# Side-chain changes in a nanobody against a mannose-6-phosphate isomerase domain protein

The target is a bacterial mannose-6-phosphate isomerase type II C-terminal domain-containing protein.

Target sequence: MIVNPNSRLSWQFHNRRKEIWRVYKNSVGIIRSMDNNQNEMEILNEGDIIKFQTEERHRLVGLSDIGVVAEIWIHTDFNNPSDEQDIVRLQDDYSRN

Starting nanobody, numbered sequentially like the target: QVQLQESGGGLVQPGGSLRLSCAASGLTSSNYGMSWYRQAPGKERELVATTYSSTGRPQYADSVKGRFTISRDNAKNTVSLQMNSLKPEDTAVYYCNLLVVRGPSVENYWGQGTQVTVSS

All structures and outcomes are computed, with each effect judged from a predicted interface and nothing measured in the laboratory.

## Leucine in place of Gly103

Given leucine in place of Gly103 in the binder's CDR3, the variant is expected to bind less well than its parent, the starting design. Glycine only grazes target Met41. The variant cannot be placed reliably on the target, so the cause is unclear, and the change is dropped.

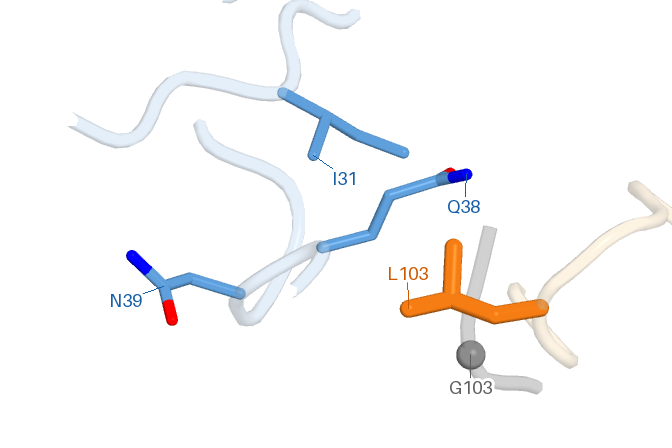
Leucine in place of Gly103 near target Ile31, Gln38 and Asn39, with the old side chain gray, the new one orange and target residues blue. Dashes in these pictures mark polar contacts in a single prediction; a bond that most other predictions lack is treated as absent in the text.

## Phenylalanine in place of Tyr52, valine in place of Pro104

Swapping in phenylalanine at CDR2 position 52 and valine at CDR3 position 104 yields a stronger predicted binder. Phe52 lies against target Ile43 as tyrosine does, so the hydroxyl appears dispensable. Val104 retains the backbone hydrogen bond to target Arg8, but packs against target Ile31 instead of Arg8 and Gln38. Binder Ser105 loses its bond to Arg8. A better nonpolar fit may explain the gain, though neither change is isolated. Both carry forward.

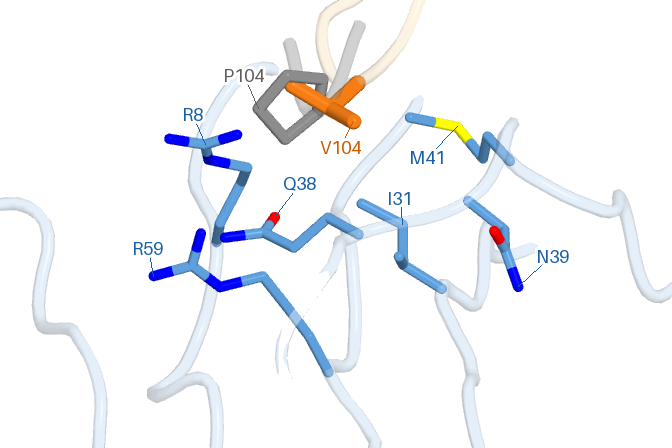
Valine in place of Pro104, with target Arg8, Ile31, Gln38 and Met41.

## Isoleucine in place of Asn108

Isoleucine in place of Asn108 in CDR3 has little effect on predicted binding. Hydrogen bonds to target Asn6, Ser64 and the Leu63 backbone give way to packing against Leu63 and Ser64. Binder Val104 loses its bond to target Arg8, while binder Asn31, Arg45 and Val101 gain contacts. These shifts may cancel, and the parent stays.

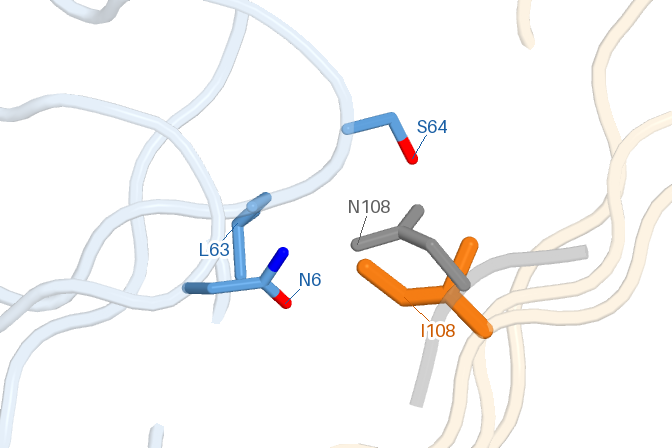
Isoleucine in place of Asn108, with target Asn6, Leu63 and Ser64.

## Alanine in place of Gly103

Alanine in place of Gly103 may leave the binder about as potent as the parent, according to the prediction. Where glycine skims target Glu40 and Met41, alanine forms a backbone-to-backbone hydrogen bond with Met41, and binder Val106 reaches target Leu63. The position evidently accepts a side chain, but the change is not kept.

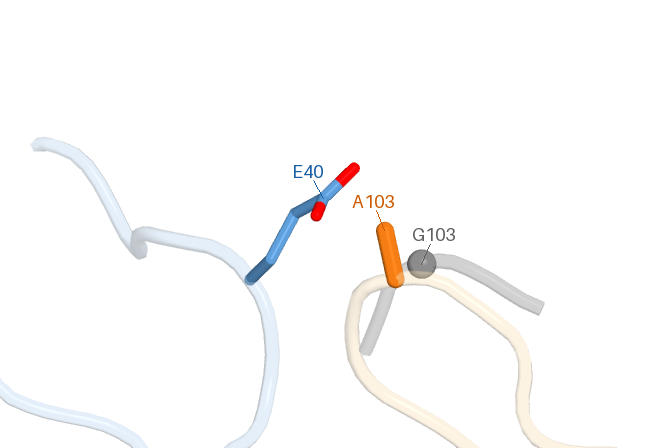
Alanine in place of Gly103, with target Glu40.

## Threonine in place of Gln59, glutamate in place of Val104

With threonine at CDR2 position 59 and glutamate at 104, the binder is predicted to bind far less tightly. In the parent, Gln59 rests on target Asn45 and Val104 on target Ile31. A charge beside Ile31 could be costly, as could the shorter reach at 59, but no dependable pose emerges to distinguish them. Both changes are dropped.

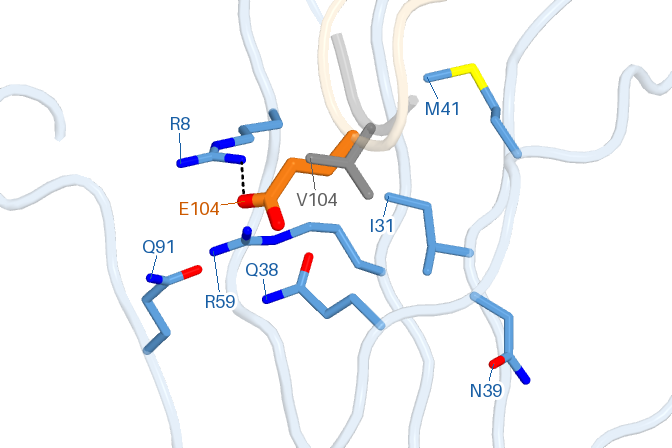
Glutamate in place of Val104, with target Arg8, Ile31, Gln38 and Met41.

## Arginine in place of Ser105

Given arginine in place of Ser105 in CDR3, the variant is expected to roughly equal the parent. Serine hardly reaches target Met41, whereas arginine forms a salt bridge with target Asp93 and lies against target Arg8. Repulsion between the two arginines may offset the bridge. The parent is retained.

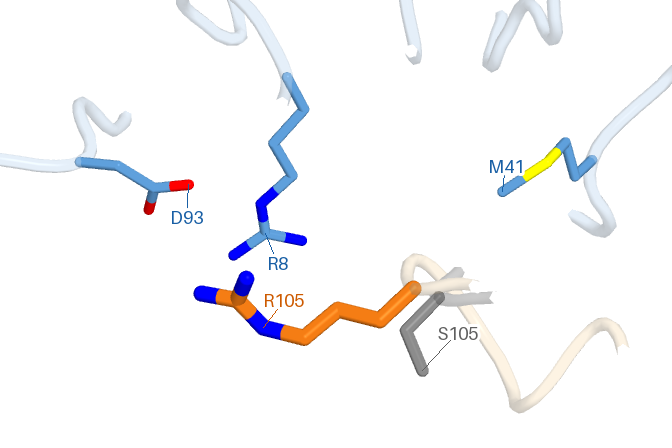
Arginine in place of Ser105, with target Arg8, Met41 and Asp93.

## Asparagine in place of Thr55

Swapping in asparagine at CDR2 position 55 makes a stronger predicted binder. Threonine has no consistent target contact, and asparagine only brushes target Ile43 and Asn45. In CDR1, binder Asn31 gains a hydrogen bond to target Glu40. That bond also appears with Ile108, without a net benefit, so the contacts explain little. Asn55 carries forward.

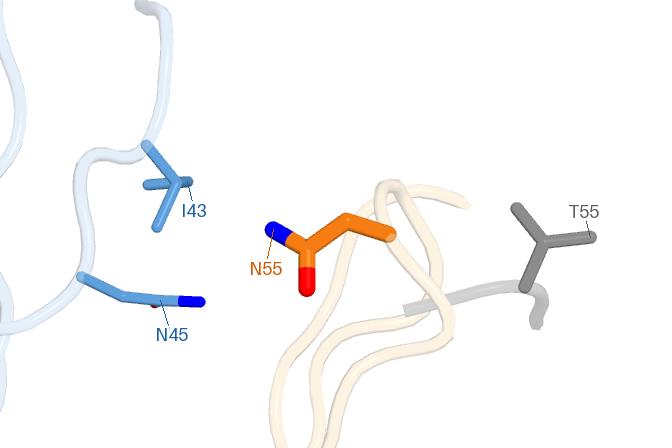
Asparagine in place of Thr55 near target Ile43 and Asn45, with the old binder laid onto the new pose.

## Threonine in place of Val106

Threonine in place of Val106 in CDR3 weakens predicted binding. Both residues pack against target Met41, but binder Val104 loses its backbone bond to target Arg8. Threonine exchanges a methyl group for a hydroxyl, which probably suits the nonpolar methionine less well. Valine stays.

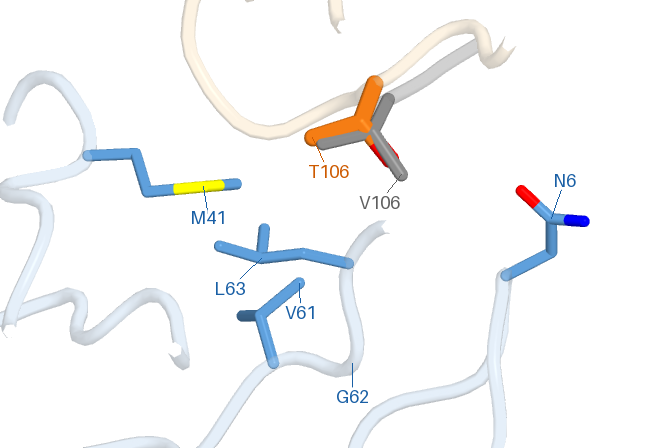
Threonine in place of Val106, with target Asn6, Met41 and Leu63.

## Proline in place of Gly56, glutamine in place of Gly103, arginine in place of Ser105

Proline at 56, glutamine at 103 and arginine at 105 together may render the binder more potent, the prediction indicates. Pro56, like glycine, makes no lasting target contact, though it could stiffen CDR2. Gln103 keeps the backbone bond that glycine makes to target Met41 in this parent, so size alone seems not to explain the leucine result. Arg105 again bridges to target Asp93 beside Arg8.

Binder Asn31 gains a bond to the target's Met41 backbone, and binder Asn55 now packs against target Ile43 and bonds to its backbone. Arg105 alone is neutral in an earlier parent, and no single change can be credited. All three carry forward.

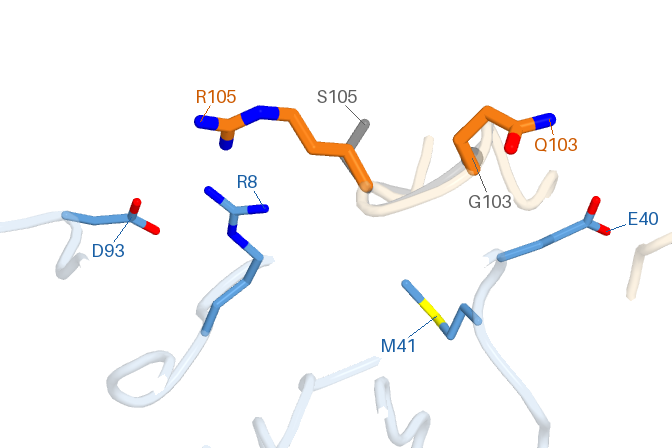
Glutamine in place of Gly103 and arginine in place of Ser105, with target Arg8, Glu40, Met41 and Asp93.

## Valine in place of Phe52

With valine in place of Phe52, the binder is expected to bind much less tightly. The parent's ring spans target Ser27, Ile43 and Leu63, a patch that valine is probably too small to cover. The variant has no reliable pose in which to check this, and phenylalanine stays.

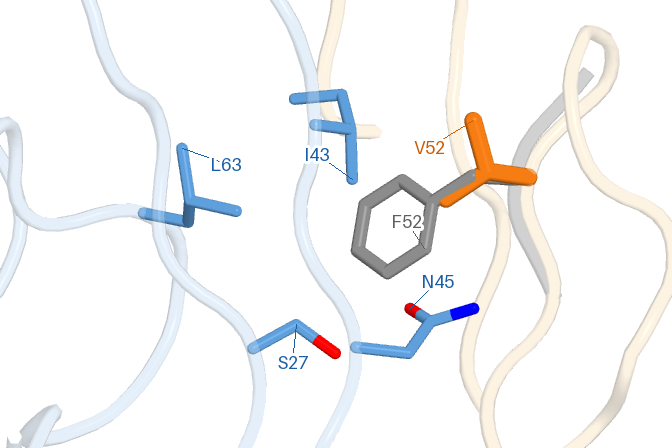
Valine in place of Phe52 near target Ser27, Ile43 and Leu63, with the variant laid onto the earlier design's pose.

## Threonine in place of Ser54, glycine in place of Arg57

Given threonine at 54 and glycine at 57, both in CDR2, the variant is expected to fall far short of the parent. Ser54 only grazes target Ile43, but Arg57 forms a salt bridge with target Asp48 and hydrogen bonds with Asn45 and the Glu46 backbone. Neither replacement holds a contact. Binder Phe52 also leaves target Ser27 and Leu63, and binder Asn31 loses its bond to target Met41. Removing arginine is the likelier cause, though it is not isolated. Both changes are dropped.

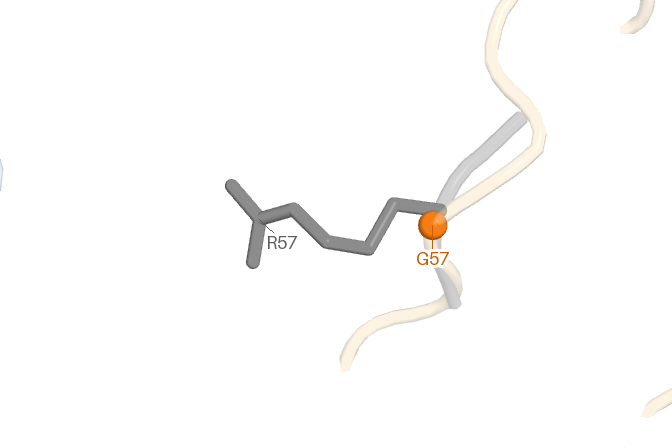
Glycine in place of Arg57, with the old binder laid onto the new pose and no target residue close enough to draw.

## Tyrosine in place of Leu99

Swapping in tyrosine at CDR3 position 99 leaves a much weaker predicted binder. Leucine sits against target Leu63 and Ser64, while tyrosine contacts Leu63 and Ile43. Binder Tyr37 gains contact with target Ser64, but binder Phe52 and Asn31 lose the same contacts as in the preceding variant. The larger ring may crowd Phe52 off their shared patch. Leucine stays.

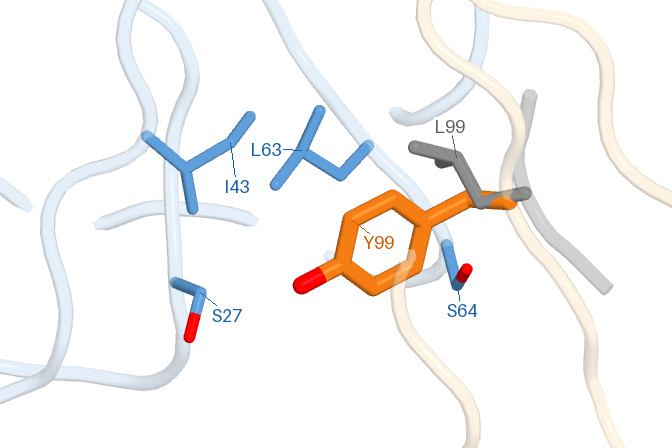
Tyrosine in place of Leu99, with target Ser27, Ile43, Leu63 and Ser64.

## Glutamine in place of Asn31, serine in place of Arg57, asparagine in place of Val104

Glutamine at 31, serine at 57 and asparagine at 104 sharply weaken predicted binding. In the parent, Asn31 bonds to target Glu40 and Met41, Arg57 pairs with target Asp48, and Val104 packs against target Ile31 and Gln38. Three contact sites change at once and no trustworthy pose results, so the loss cannot be apportioned. None of the changes is kept.

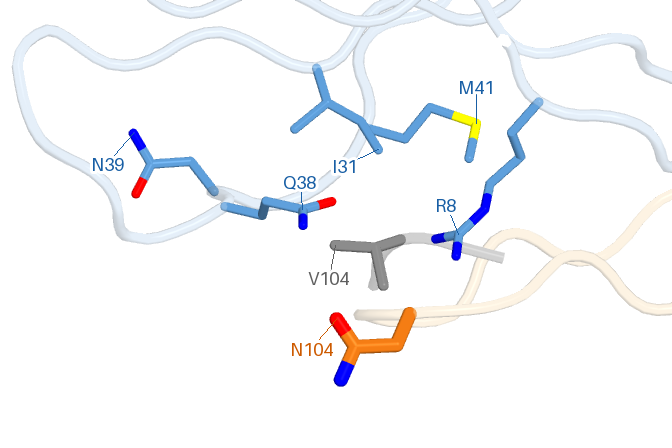
Asparagine in place of Val104 near target Arg8, Ile31 and Gln38, with the variant laid onto the earlier design's pose.

## Isoleucine in place of Asn108

In the current parent, isoleucine in place of Asn108 is predicted to render the binder more potent. The hydrogen bonds to target Asn6, Leu63 and Ser64 again disappear, and isoleucine now packs against Asn6. Binder Leu99 loses contact with target Ser64. These contacts do not explain the gain, but the earlier neutral result suggests that the effect depends on the rest of the binder. Ile108 carries forward.

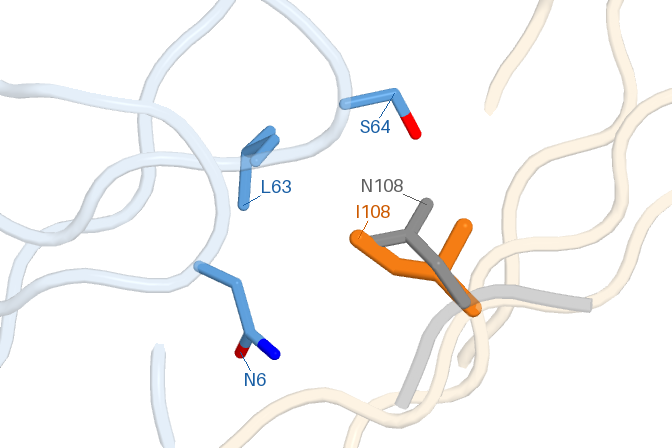
Isoleucine in place of Asn108, with target Asn6, Leu63 and Ser64.

## Tyrosine in place of Val101

With tyrosine in place of Val101 in CDR3, the binder is expected to bind far less tightly. Tyrosine keeps valine's contact with target Met41 and adds Ile43, while binder Leu99 regains target Ser64. The added contacts do not account for the loss, though the ring may be too bulky here. Valine stays.

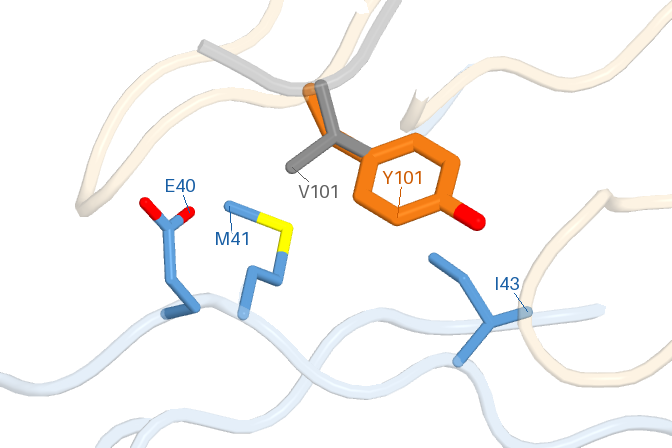
Tyrosine in place of Val101, with target Glu40, Met41 and Ile43.

## Serine in place of Thr50, threonine in place of Val104, phenylalanine in place of Arg105

Given serine at CDR2 position 50, threonine at 104 and phenylalanine at 105, the variant is expected to about match the parent. Ser50 gives up a marginal contact with target Ser27. Thr104, shaped like valine, preserves the packing against target Ile31 and Gln38 and adds a second hydrogen bond to Arg8. Phe105 only skims target Met41, removing both the bridge to Asp93 and the like charge beside Arg8. Gains and losses may balance, and the parent stays.

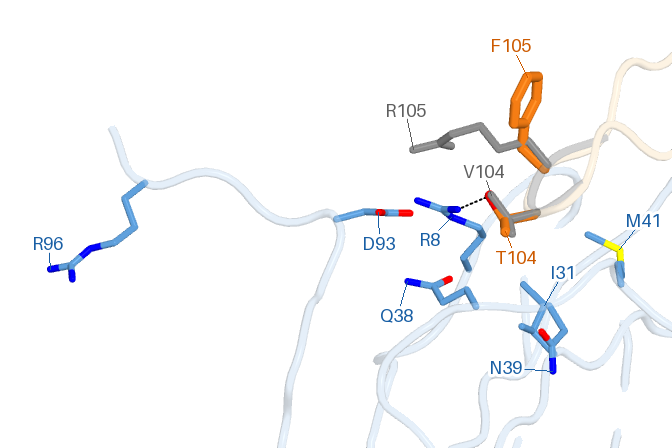
Threonine in place of Val104 and phenylalanine in place of Arg105, with target Arg8, Ile31, Gln38 and Asp93.

## Proline in place of Thr50, proline in place of Arg57, lysine in place of Arg105

Swapping in prolines at 50 and 57 and lysine at 105 gives a far weaker predicted binder, with no credible pose. Lysine retains the charge that pairs with target Asp93. Pro57, however, cannot bridge to target Asp48, and either proline could distort CDR2, even though Thr50 scarcely meets target Ser27. The cause is unresolved, and all three changes are dropped.

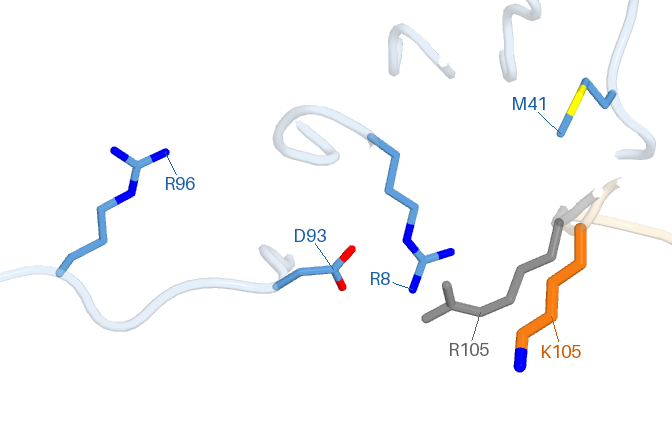
Lysine in place of Arg105, with target Arg8, Met41 and Asp93.

## The overall best design

The best design carries Phe52, Asn55, Pro56, Gln103, Val104, Arg105 and Ile108. It is predicted to bind far better than the starting nanobody, although confidence in its modelled interface is moderate.

Final sequence: QVQLQESGGGLVQPGGSLRLSCAASGLTSSNYGMSWYRQAPGKERELVATTFSSNPRPQYADSVKGRFTISRDNAKNTVSLQMNSLKPEDTAVYYCNLLVVRQVRVEIYWGQGTQVTVSS

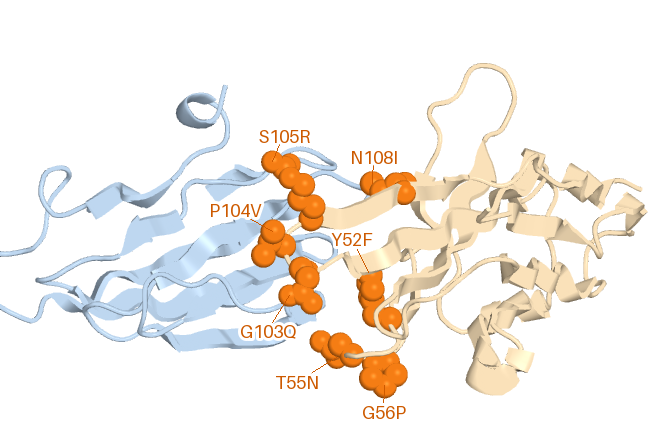
The whole final complex, with the target pale blue, the binder pale orange and side chains that differ from the start as orange spheres.

## What the predictions favor against this target

The predictions favor closely sized nonpolar side chains over target Met41, Ile43 and Leu63: an aromatic ring at binder position 52, leucine at 99, and valine at 101 and 106. Valine or the similarly shaped threonine fits at 104, against target Ile31 with a backbone bond to Arg8. Isoleucine at 108, beside target Asn6, helps only in the later parent.

Around this core, they favor polar partners. Binder Asn31 and Gln103 bond to target Glu40, Asn55 and Arg57 engage target Asn45 and Asp48, and Gln59 bonds to the target's Glu46 backbone. Binder Tyr37 and Asn97, never varied, bond to target Asp65 and Ser64. The salt bridge from binder Arg105 to target Asp93 appears optional.

The predictions disfavor valine at binder position 52, tyrosine at 99 or 101, leucine at 103 and threonine at 106. Every variant that replaces Arg57, or puts glutamate or asparagine at 104, also fares far worse, although always alongside other changes.